# Substitutions in a minibinder against SecB

The target was the preprotein translocase subunit SecB from Micromonospora.

Target sequence: MADIADVRLFNAQLNFEHFPEEGNDLTWHLEMTPSFSYDEGDDFFILEIEYEVEIQELVDGISSEDAQPRKLATIAFKLGSLYRLDVNGRNPPEGAELYSFSKTTGTIALYPYAREFVQSMSSRMGLPPLTLATFKLPYPDSSTTPEEPRAIGAKAPPRKRAPKRAAKS

Starting binder sequence: SSELFKKVLKELILEDFKSDDYDVKVKVEVDENDELKKDDNGHYSAKWPILITILLKPKKDDDDDN

Modelled complex:
């Protein structure tokens, strides 16, 4: 079993091609390239993921059924995660086990970090795509400690996210 | 395994992009033939691409017309 000890942004590149036309819809394309590394005998291993997000604008404007995409923005970045191994008197896991963990659990564990980065960058571009489609955290002073939404192991429902501000007109 | 991973990731993305104004389609492609490498110094390494396509199609009155 391994625990994330550190997550860092290693690099980022933003490219914003055009001012969007009013009323155009946006589409998203995401590519991920995880890479795993571990030196036998270490008490840690590294999972890095390179992300490339391409946001496309549907240019036909009036109706989306016949729109043609064009590149509006690219957000490319690399997150690195360091995992600490618990080796207190126990045999360390084999490299193949850490690799298998990285391909599944480790890759999923970085998702919230990538999401937050993408949301931050798209917002700075004036493109609030995640605020258009996703939830927003409540203020801490009103409901800081949800009662049990973190019980993930069973089939805990998601937190009450729903009210949403999903104000699309 | 790989099926579970793709399902979990797809669900996370779908939930983040859920909208009353868009039909959302998510496709996750994972290379299951990637290879773990180990050199003479005991260094393990691997790199594997994951391709995710997220299509947001606006829900207009005639979007579902055959």
């Amino acid at each position: 079993m391994a625990d994330i000890a550190d997550v860092r942004l290693f690099n980022a590149q933003l490219n914003f091609e055009h001012f969007p036309e009013e009323g155009n819809d946006l589409t998203w394309h995401l590519e991920m390239t995880p890479s795993f590394s571990y030196d036998e005998g270490d008490d840690f291993f590294i999972l890095e993921i390179e992300y490339e997000v391409e946001i496309q604008e549907l240019v036909d404007g009036i109706s989306s059924e016949d729109a043609q995409p064009r590149k509006l923005a690219t957000i490319a970045f690399k997150l690195g995660s360091l995992y600490r191994l618990d080796v207190n008197g126990r045999n360390p896991p084999e490299g193949a086990e850490l690799y298998s963990f990285s391909k599944t659990t480790g890759t999923i564990a970085l998702y919230p970090y990538a999401r937050e980065f993408v949301q931050s960058m798209s917002s700075r571009m004036g493109l609030p795509p995640l605020t258009l489609a996703t939830f927003k955290l409540p203020y801490p002073d009103s409901s800081t400690t949800p009662e049990e939404p973190r019980a993930i192991g069973a089939k805990a429902p998601p937190r009450k996210r729903a009210p949403k501000r999903a104000a699309k007109s | 395994s790989s099926e579970l991973f793709k399902k979990v990731l797809k669900e996370l993305i779908l939930e983040d992009f859920k909208s009353d104004d868009y039909d959302v389609k998510v496709k996750v492609e994972v290379d299951e033939n990637d290879e773990l490498k180990k050199d003479d110094n005991g260094h393990y390494s691997a790199k594997w691409p994951i391709l995710i396509t997220i299509l947001l199609k606006p829900k207009k009155d005639d979007d579902d017309d055959n």

All structures and outcomes described here were computed predictions, and none was tested by experiment.

## Trial 1: I13P

With I13P, the binder was predicted to bind far less strongly than the starting design, which remained the working design. Ile13, in the binder's helix, had rested against the target's Tyr111, whereas the proline met target Tyr139. Earlier in the helix, Phe5 and Leu9 both lost target Ile108. Proline lacks the backbone NH needed for helical hydrogen bonding, so it probably disturbed how the helix sat on the target.

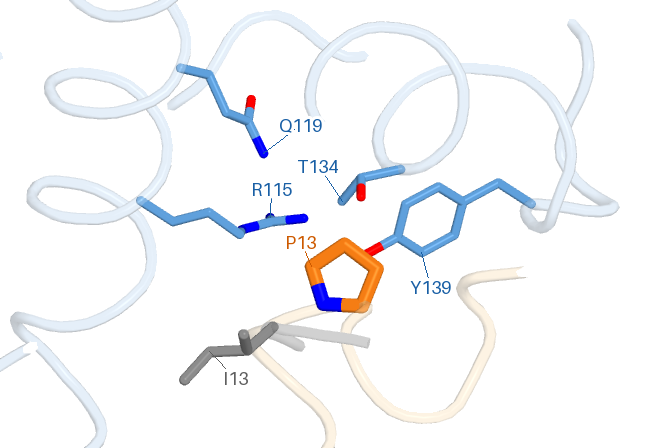
I13P near target Arg115, Gln119, Thr134 and Tyr139, with the old binder laid onto the new pose, the old side chain gray, the new one orange and target residues blue. The close-ups each come from a single predicted structure, whose polar contacts are dashed; some don't hold up in repeat predictions, and the text doesn't count them.

## Trial 2: V8Y

V8Y neither raised nor lowered the predicted affinity, and the working design stood. Valine and tyrosine at this helix position both lay against the target's Ile108. The site evidently had room for a ring, but the extra bulk found no new partner.

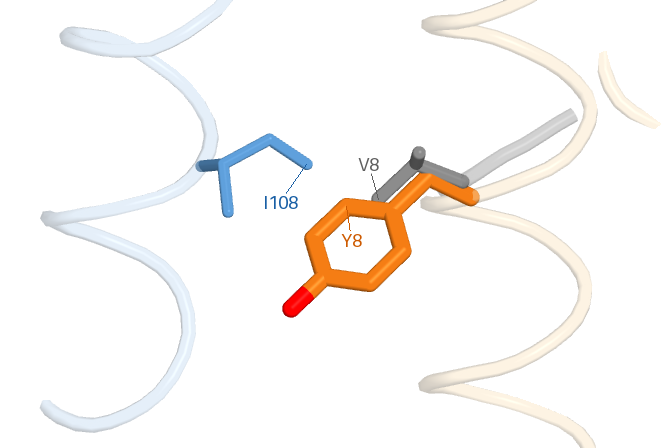
V8Y beside target Ile108.

## Trial 3: H43D

Under H43D, the computed affinity moved downward, so the substitution was dropped. His43, on the binder's third strand, had hydrogen-bonded to the target's Asp39. Aspartate stayed close to that residue but lost the bond and set one negative charge beside another. Both effects plausibly contributed.

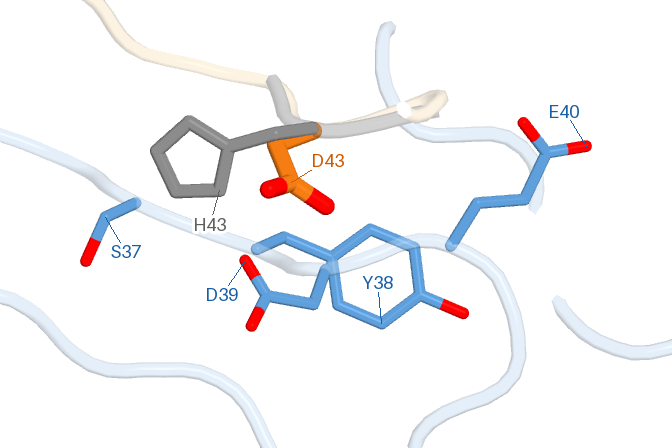
H43D with target Ser37, Tyr38, Asp39 and Glu40.

## Trial 4: D34N

D34N yielded a binder predicted to be equivalent to the working design, and was not kept. Asp34, in a binder loop, had formed a hydrogen bond with target Tyr99 and a salt bridge with target Lys103. Neutral asparagine only grazed Tyr99. Those polar links apparently added little, perhaps because water competes well for such groups.

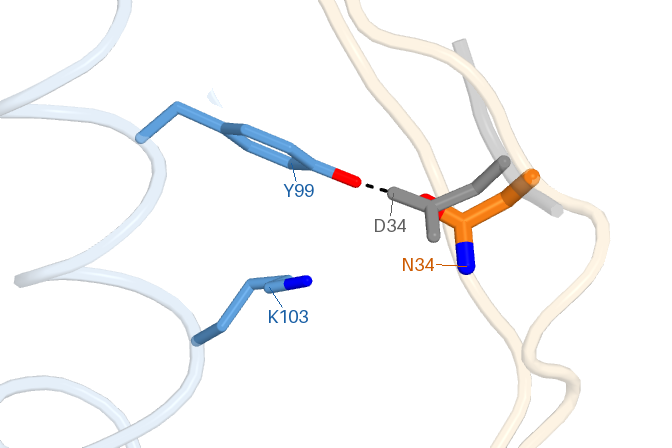
D34N near target Tyr99 and Lys103.

## Trial 5: L12F

L12F seemed not to matter for predicted binding, and leucine stayed. Like Leu12, the phenylalanine reached from the binder's helix to the target's Ile108 and Tyr111, although a backbone hydrogen bond to Tyr111 disappeared. Either hydrophobic side chain appeared able to cover this patch.

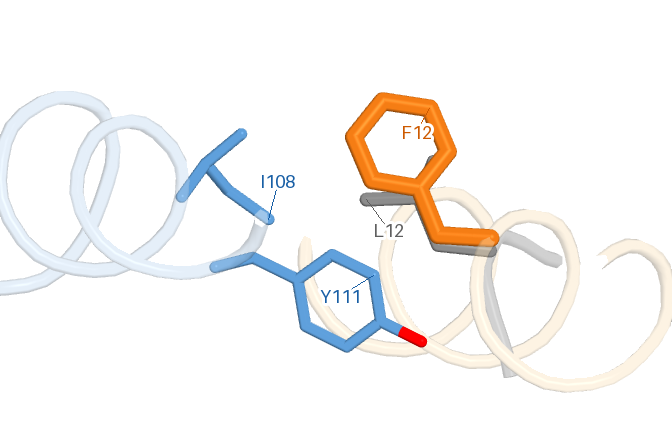
L12F with target Ile108 and Tyr111.

## Trial 6: S19Q

The binder carrying S19Q matched the working design in modelled binding and did not replace it. Neither serine nor glutamine at this loop position made lasting contact with the target. Binder Phe17 picked up target Leu130, but that contact had also appeared with V8Y, H43D and D34N, so it said little about this substitution.

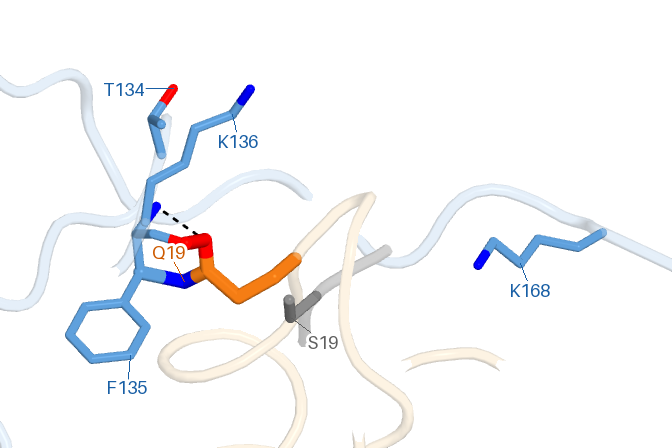
S19Q with target Thr134, Phe135, Lys136 and Lys168.

## Trial 7: I54D

Once given I54D, the binder was expected to bind far less strongly, and the working design was retained. Ile54, on the binder's fourth strand, had paired with the target's Trp28 through a backbone hydrogen bond while its side chain lay against that residue. Aspartate kept neither interaction. A small charged group is costly to bury beside an aromatic ring and is poorly suited to strands, which may explain why the backbone pairing failed too.

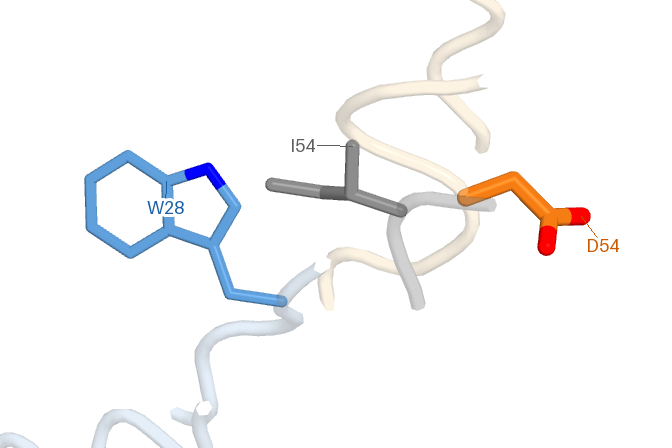
I54D near target Trp28.

## Trial 8: I52V

I52V left the predicted affinity neither higher nor lower, and was set aside. Ile52, on the same strand, had a backbone hydrogen bond to target Leu30 and touched both Leu30 and Met32. The shorter valine lost Met32 but preserved both interactions with Leu30. A branched, hydrophobic residue that maintained the strand pairing seemed sufficient.

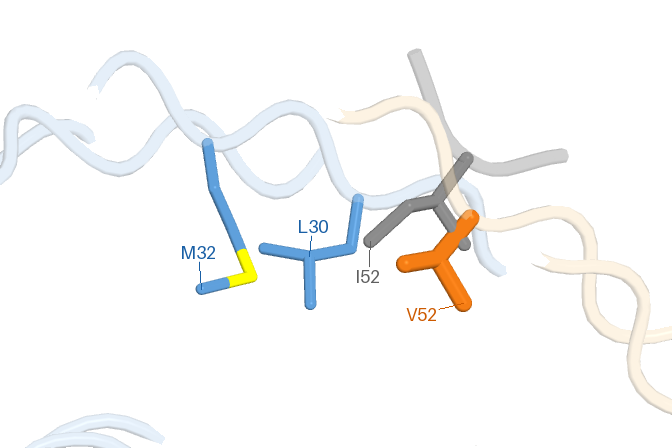
I52V with target Leu30 and Met32.

## Trial 9: K47G

Under K47G, the modelled affinity fell, so lysine stayed. Lys47, on the binder's third strand, had leaned on the target's Thr33. Glycine only brushed target Pro34 and Ser35, and binder Ile50 lost its contact with Pro34. Removing the side chain probably both uncovered some surface and made the strand more flexible where it paired with the target.

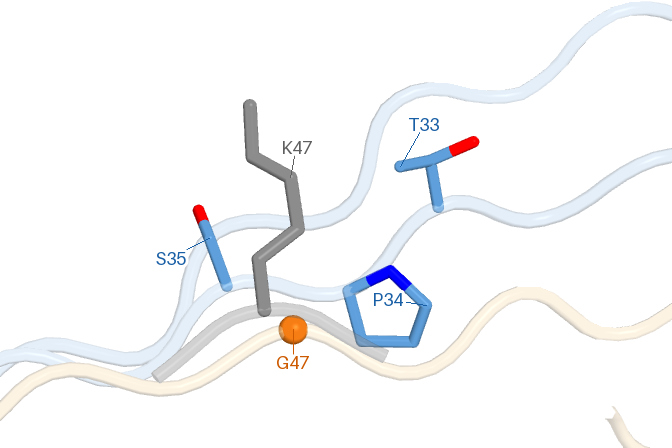
K47G with target Thr33, Pro34 and Ser35.

## Trial 10: F17Y

F17Y produced a looser binder in the prediction and was discarded. Phe17, in the binder's helix, had sat against the target's Trp28, but tyrosine touched target Leu130 instead. Binder Ile54 also lost its side-chain contact with Trp28. The added hydroxyl may have fitted poorly among these nonpolar groups, shifting the ring and loosening the cluster around the tryptophan.

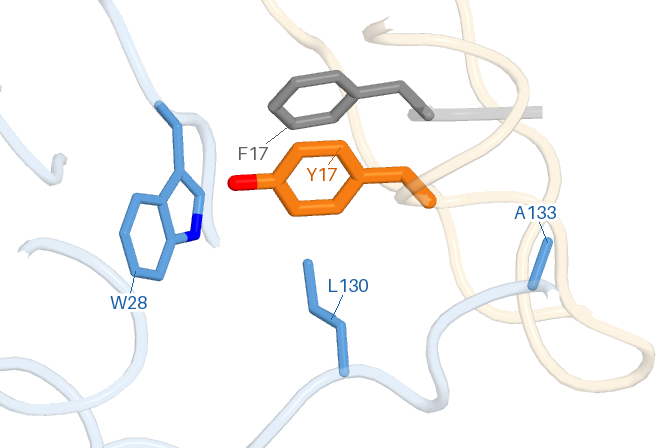
F17Y with target Trp28, Leu130 and Ala133.

## Trial 11: I13L

I13L appeared to make no difference to computed binding, and the working design was unchanged. Leucine rested on the target's Tyr111 just as isoleucine had. Together with I13P, this suggested that the exact shape of the side chain mattered less than having a hydrophobic residue compatible with a helix.

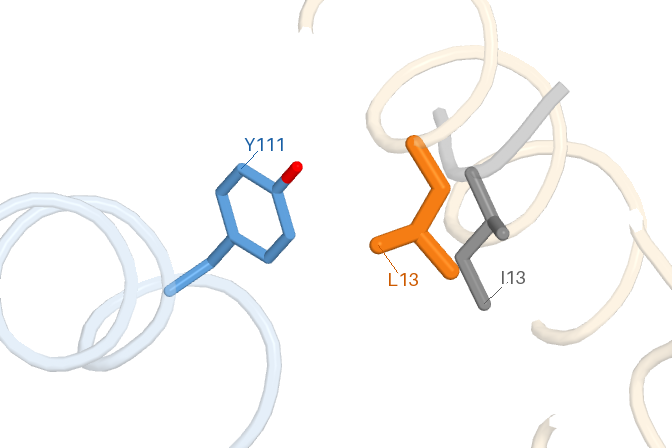
I13L beside target Tyr111.

## Trial 12: F5L

The binder carrying F5L outperformed the working design in predicted binding and took its place. Phe5, early in the binder's helix, had touched the target's Thr104, Thr107 and Ile108. Leucine kept Thr107 and Ile108, and binder Trp48 gained a hydrogen bond to Thr107. Meanwhile, binder Leu9 and Leu12 lost Ile108, and binder Lys47 lost target Thr33.

The smaller side chain may have let Trp48 settle more favorably against the target's helix, although the contacts alone could not establish that. Covering more target residues had not made phenylalanine the better fit.

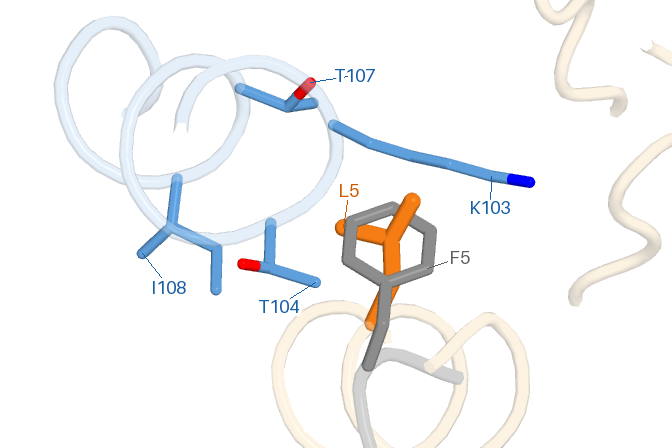
F5L with target Lys103, Thr104, Thr107 and Ile108.

## Trial 13: F17I

With F17I added, the binder was predicted to bind less strongly than the working design, which now carried F5L and was retained. Phe17 had bridged the target's Trp28 and Leu130, whereas isoleucine reached only Leu130. Both replacements at this position had thus given up Trp28, suggesting that hydrophobicity alone was insufficient and that phenylalanine's reach and shape mattered.

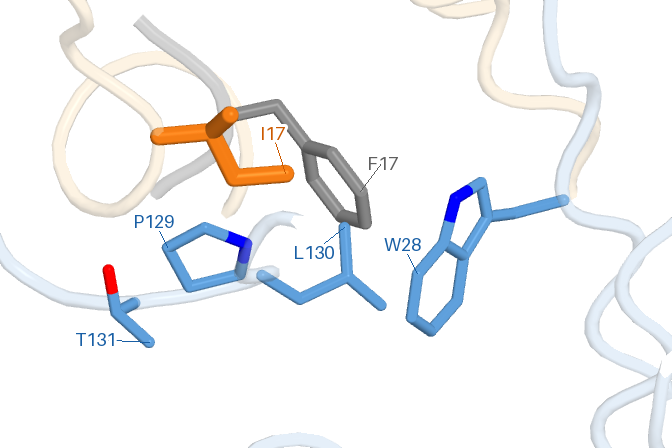
F17I with target Trp28, Pro129, Leu130 and Thr131.

## Trial 14: E15P

E15P lowered the expected affinity and was not carried forward. Glu15, in the binder's helix, had only skimmed the target's Thr131, and proline made no consistent target contact. The backbone hydrogen bond from binder Leu12 to target Tyr111 also vanished, but L12F had lost it without penalty. As with I13P, distortion of the helix was the likelier cause.

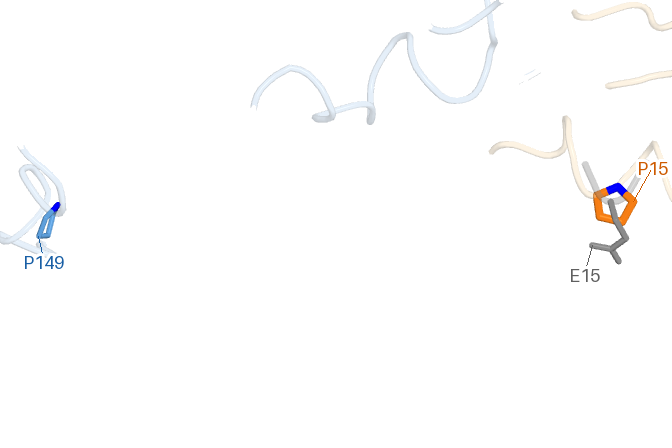
E15P with target Pro149.

## Trial 15: L56K

Under L56K, the predicted affinity did not move appreciably, and leucine was kept. In the working design, Leu56 on the binder's fourth strand paired with the backbone of target Leu26 and touched Leu26 and Trp28. Lysine exchanged these interactions for a salt bridge to target Asp25 and a backbone hydrogen bond to target Ser64. The new polar links may have offset the losses, or this end of the strand may have contributed little either way.

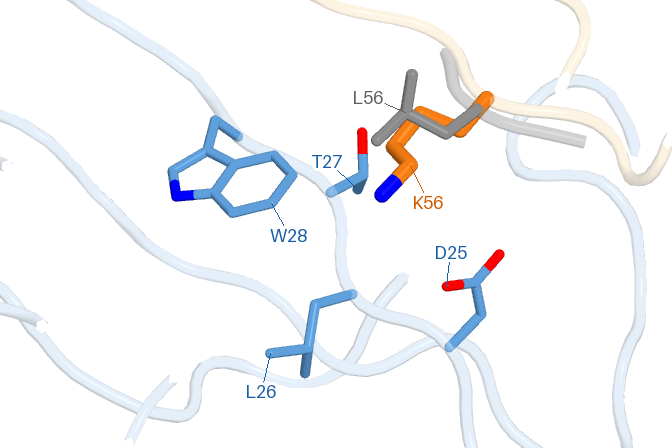
L56K with target Asp25, Leu26, Thr27 and Trp28.

## Trial 16: K47I

K47I gave a binder modelled as equivalent to the working design, and was not adopted. Lys47 now lay against the target's Ser35, and isoleucine did the same. Read alongside K47G, this implied that the positive charge was dispensable, while a side chain able to support the strand was useful.

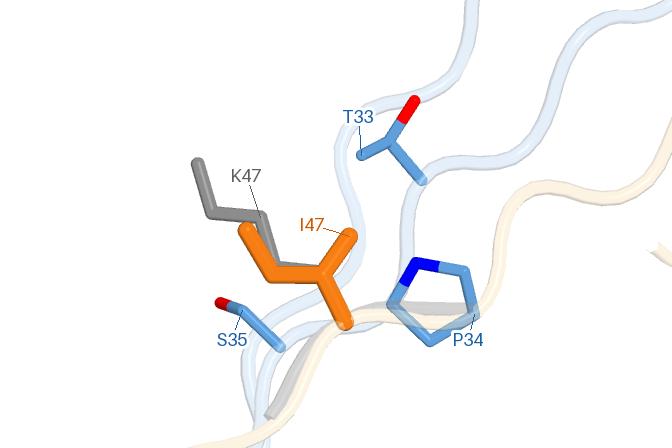
K47I with target Thr33, Pro34 and Ser35.

## Trial 17: K57Y

K57Y seemed to have little bearing on predicted binding, so the working design stood. Lys57, on the binder's fourth strand, had touched the target's Asp25, while tyrosine found no stable partner. Binder Leu56 lost its backbone pairing with target Leu26, but binder Thr53 and Leu55 gained contacts with target His29 and Thr27, respectively. This stretch appeared able to rearrange at little cost.

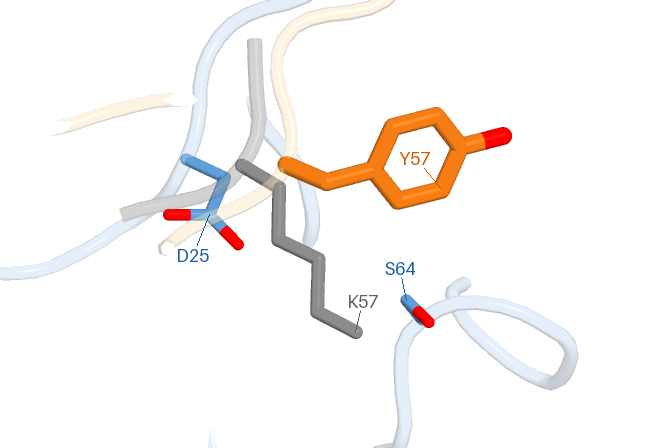
K57Y with target Asp25 and Ser64.

## Trial 18: P58Y

The binder carrying P58Y surpassed the working design in computed binding and became the new working design, with F5L retained. Pro58, on the fourth strand, had rested against Gly23 and Asp25 in a target loop. Tyrosine kept the Gly23 contact and made a backbone hydrogen bond to Asp25, while binder Leu55 gained target Thr27. Replacing proline frees a backbone NH and relaxes the local geometry, which may have helped the strand meet the loop. Whether the aromatic ring itself mattered was not tested.

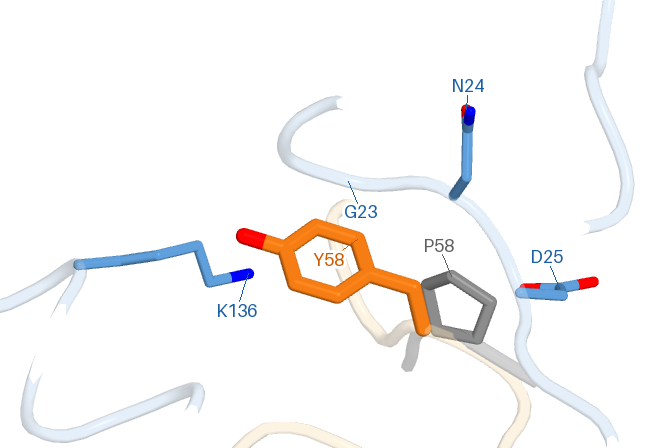
P58Y with target Gly23, Asn24, Asp25 and Lys136.

## Trial 19: L55D

With L55D, the binder was expected to bind about as strongly as the working design, and leucine remained. Leu55 had lain against the target's Thr27, and aspartate hydrogen-bonded to it instead. Binder Asp34 lost its links to target Tyr99 and Lys103, which D34N had already suggested were dispensable.

The contrast with I54D was instructive. Neighboring side chains on a strand point to opposite faces, so binder position 54 faced a tryptophan while position 55 faced a threonine that could accommodate a polar partner.

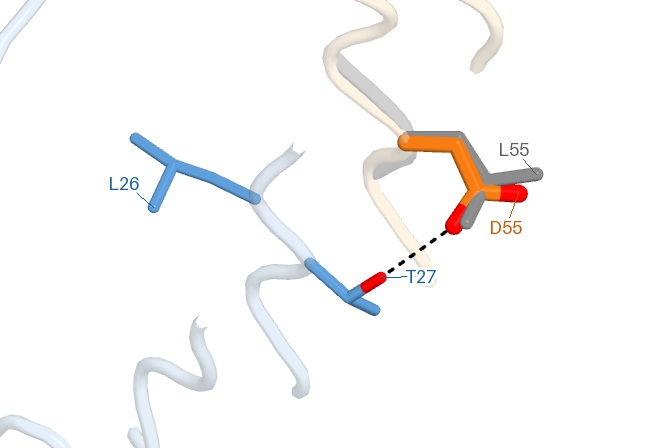
L55D with target Leu26 and Thr27.

## The final design

The best design carried F5L and P58Y. It was predicted to bind far better than the starting design, and its interface was modelled with confidence.

Final binder sequence: SSELLKKVLKELILEDFKSDDYDVKVKVEVDENDELKKDDNGHYSAKWPILITILLKYKKDDDDDN

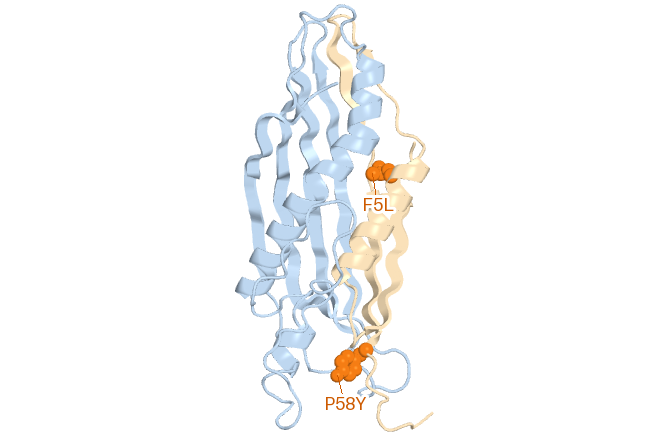
The whole final complex, with the target pale blue, the binder pale orange and the side chains changed by F5L and P58Y as orange spheres.

## What the predictions favored against SecB

The predictions favored a binder that paired its strands with the target's backbone from Leu26 to Glu40 and laid a helix across target Thr107, Ile108 and Tyr111. Binder Tyr44, Ala46, Trp48, Ile50, Ile52 and Ile54 supplied much of that pairing. Binder Trp48 also nestled among target Pro34, Phe36, Leu47, Tyr99 and Lys103, and binder Asp16 engaged target Tyr111 and Arg115. Neither was substituted, so their importance was inferred from contacts alone.

Among the tested binder positions, those around target Trp28 were demanding: phenylalanine was preferred at 17, and hydrophobic isoleucine over aspartate at 54. Leucine was favored over phenylalanine at 5, tyrosine over proline at 58, and a hydrogen-bonding histidine over aspartate at 43. Positions 8, 12, 13 and 52 accepted other largely hydrophobic side chains, while 19, 34 and 55 to 57 tolerated the changes tried.

The features to avoid, according to these predictions, were proline within the binder's helix, glycine at strand position 47, a negative charge facing target Asp39 or Trp28, and replacements at binder position 17 that gave up contact with that tryptophan.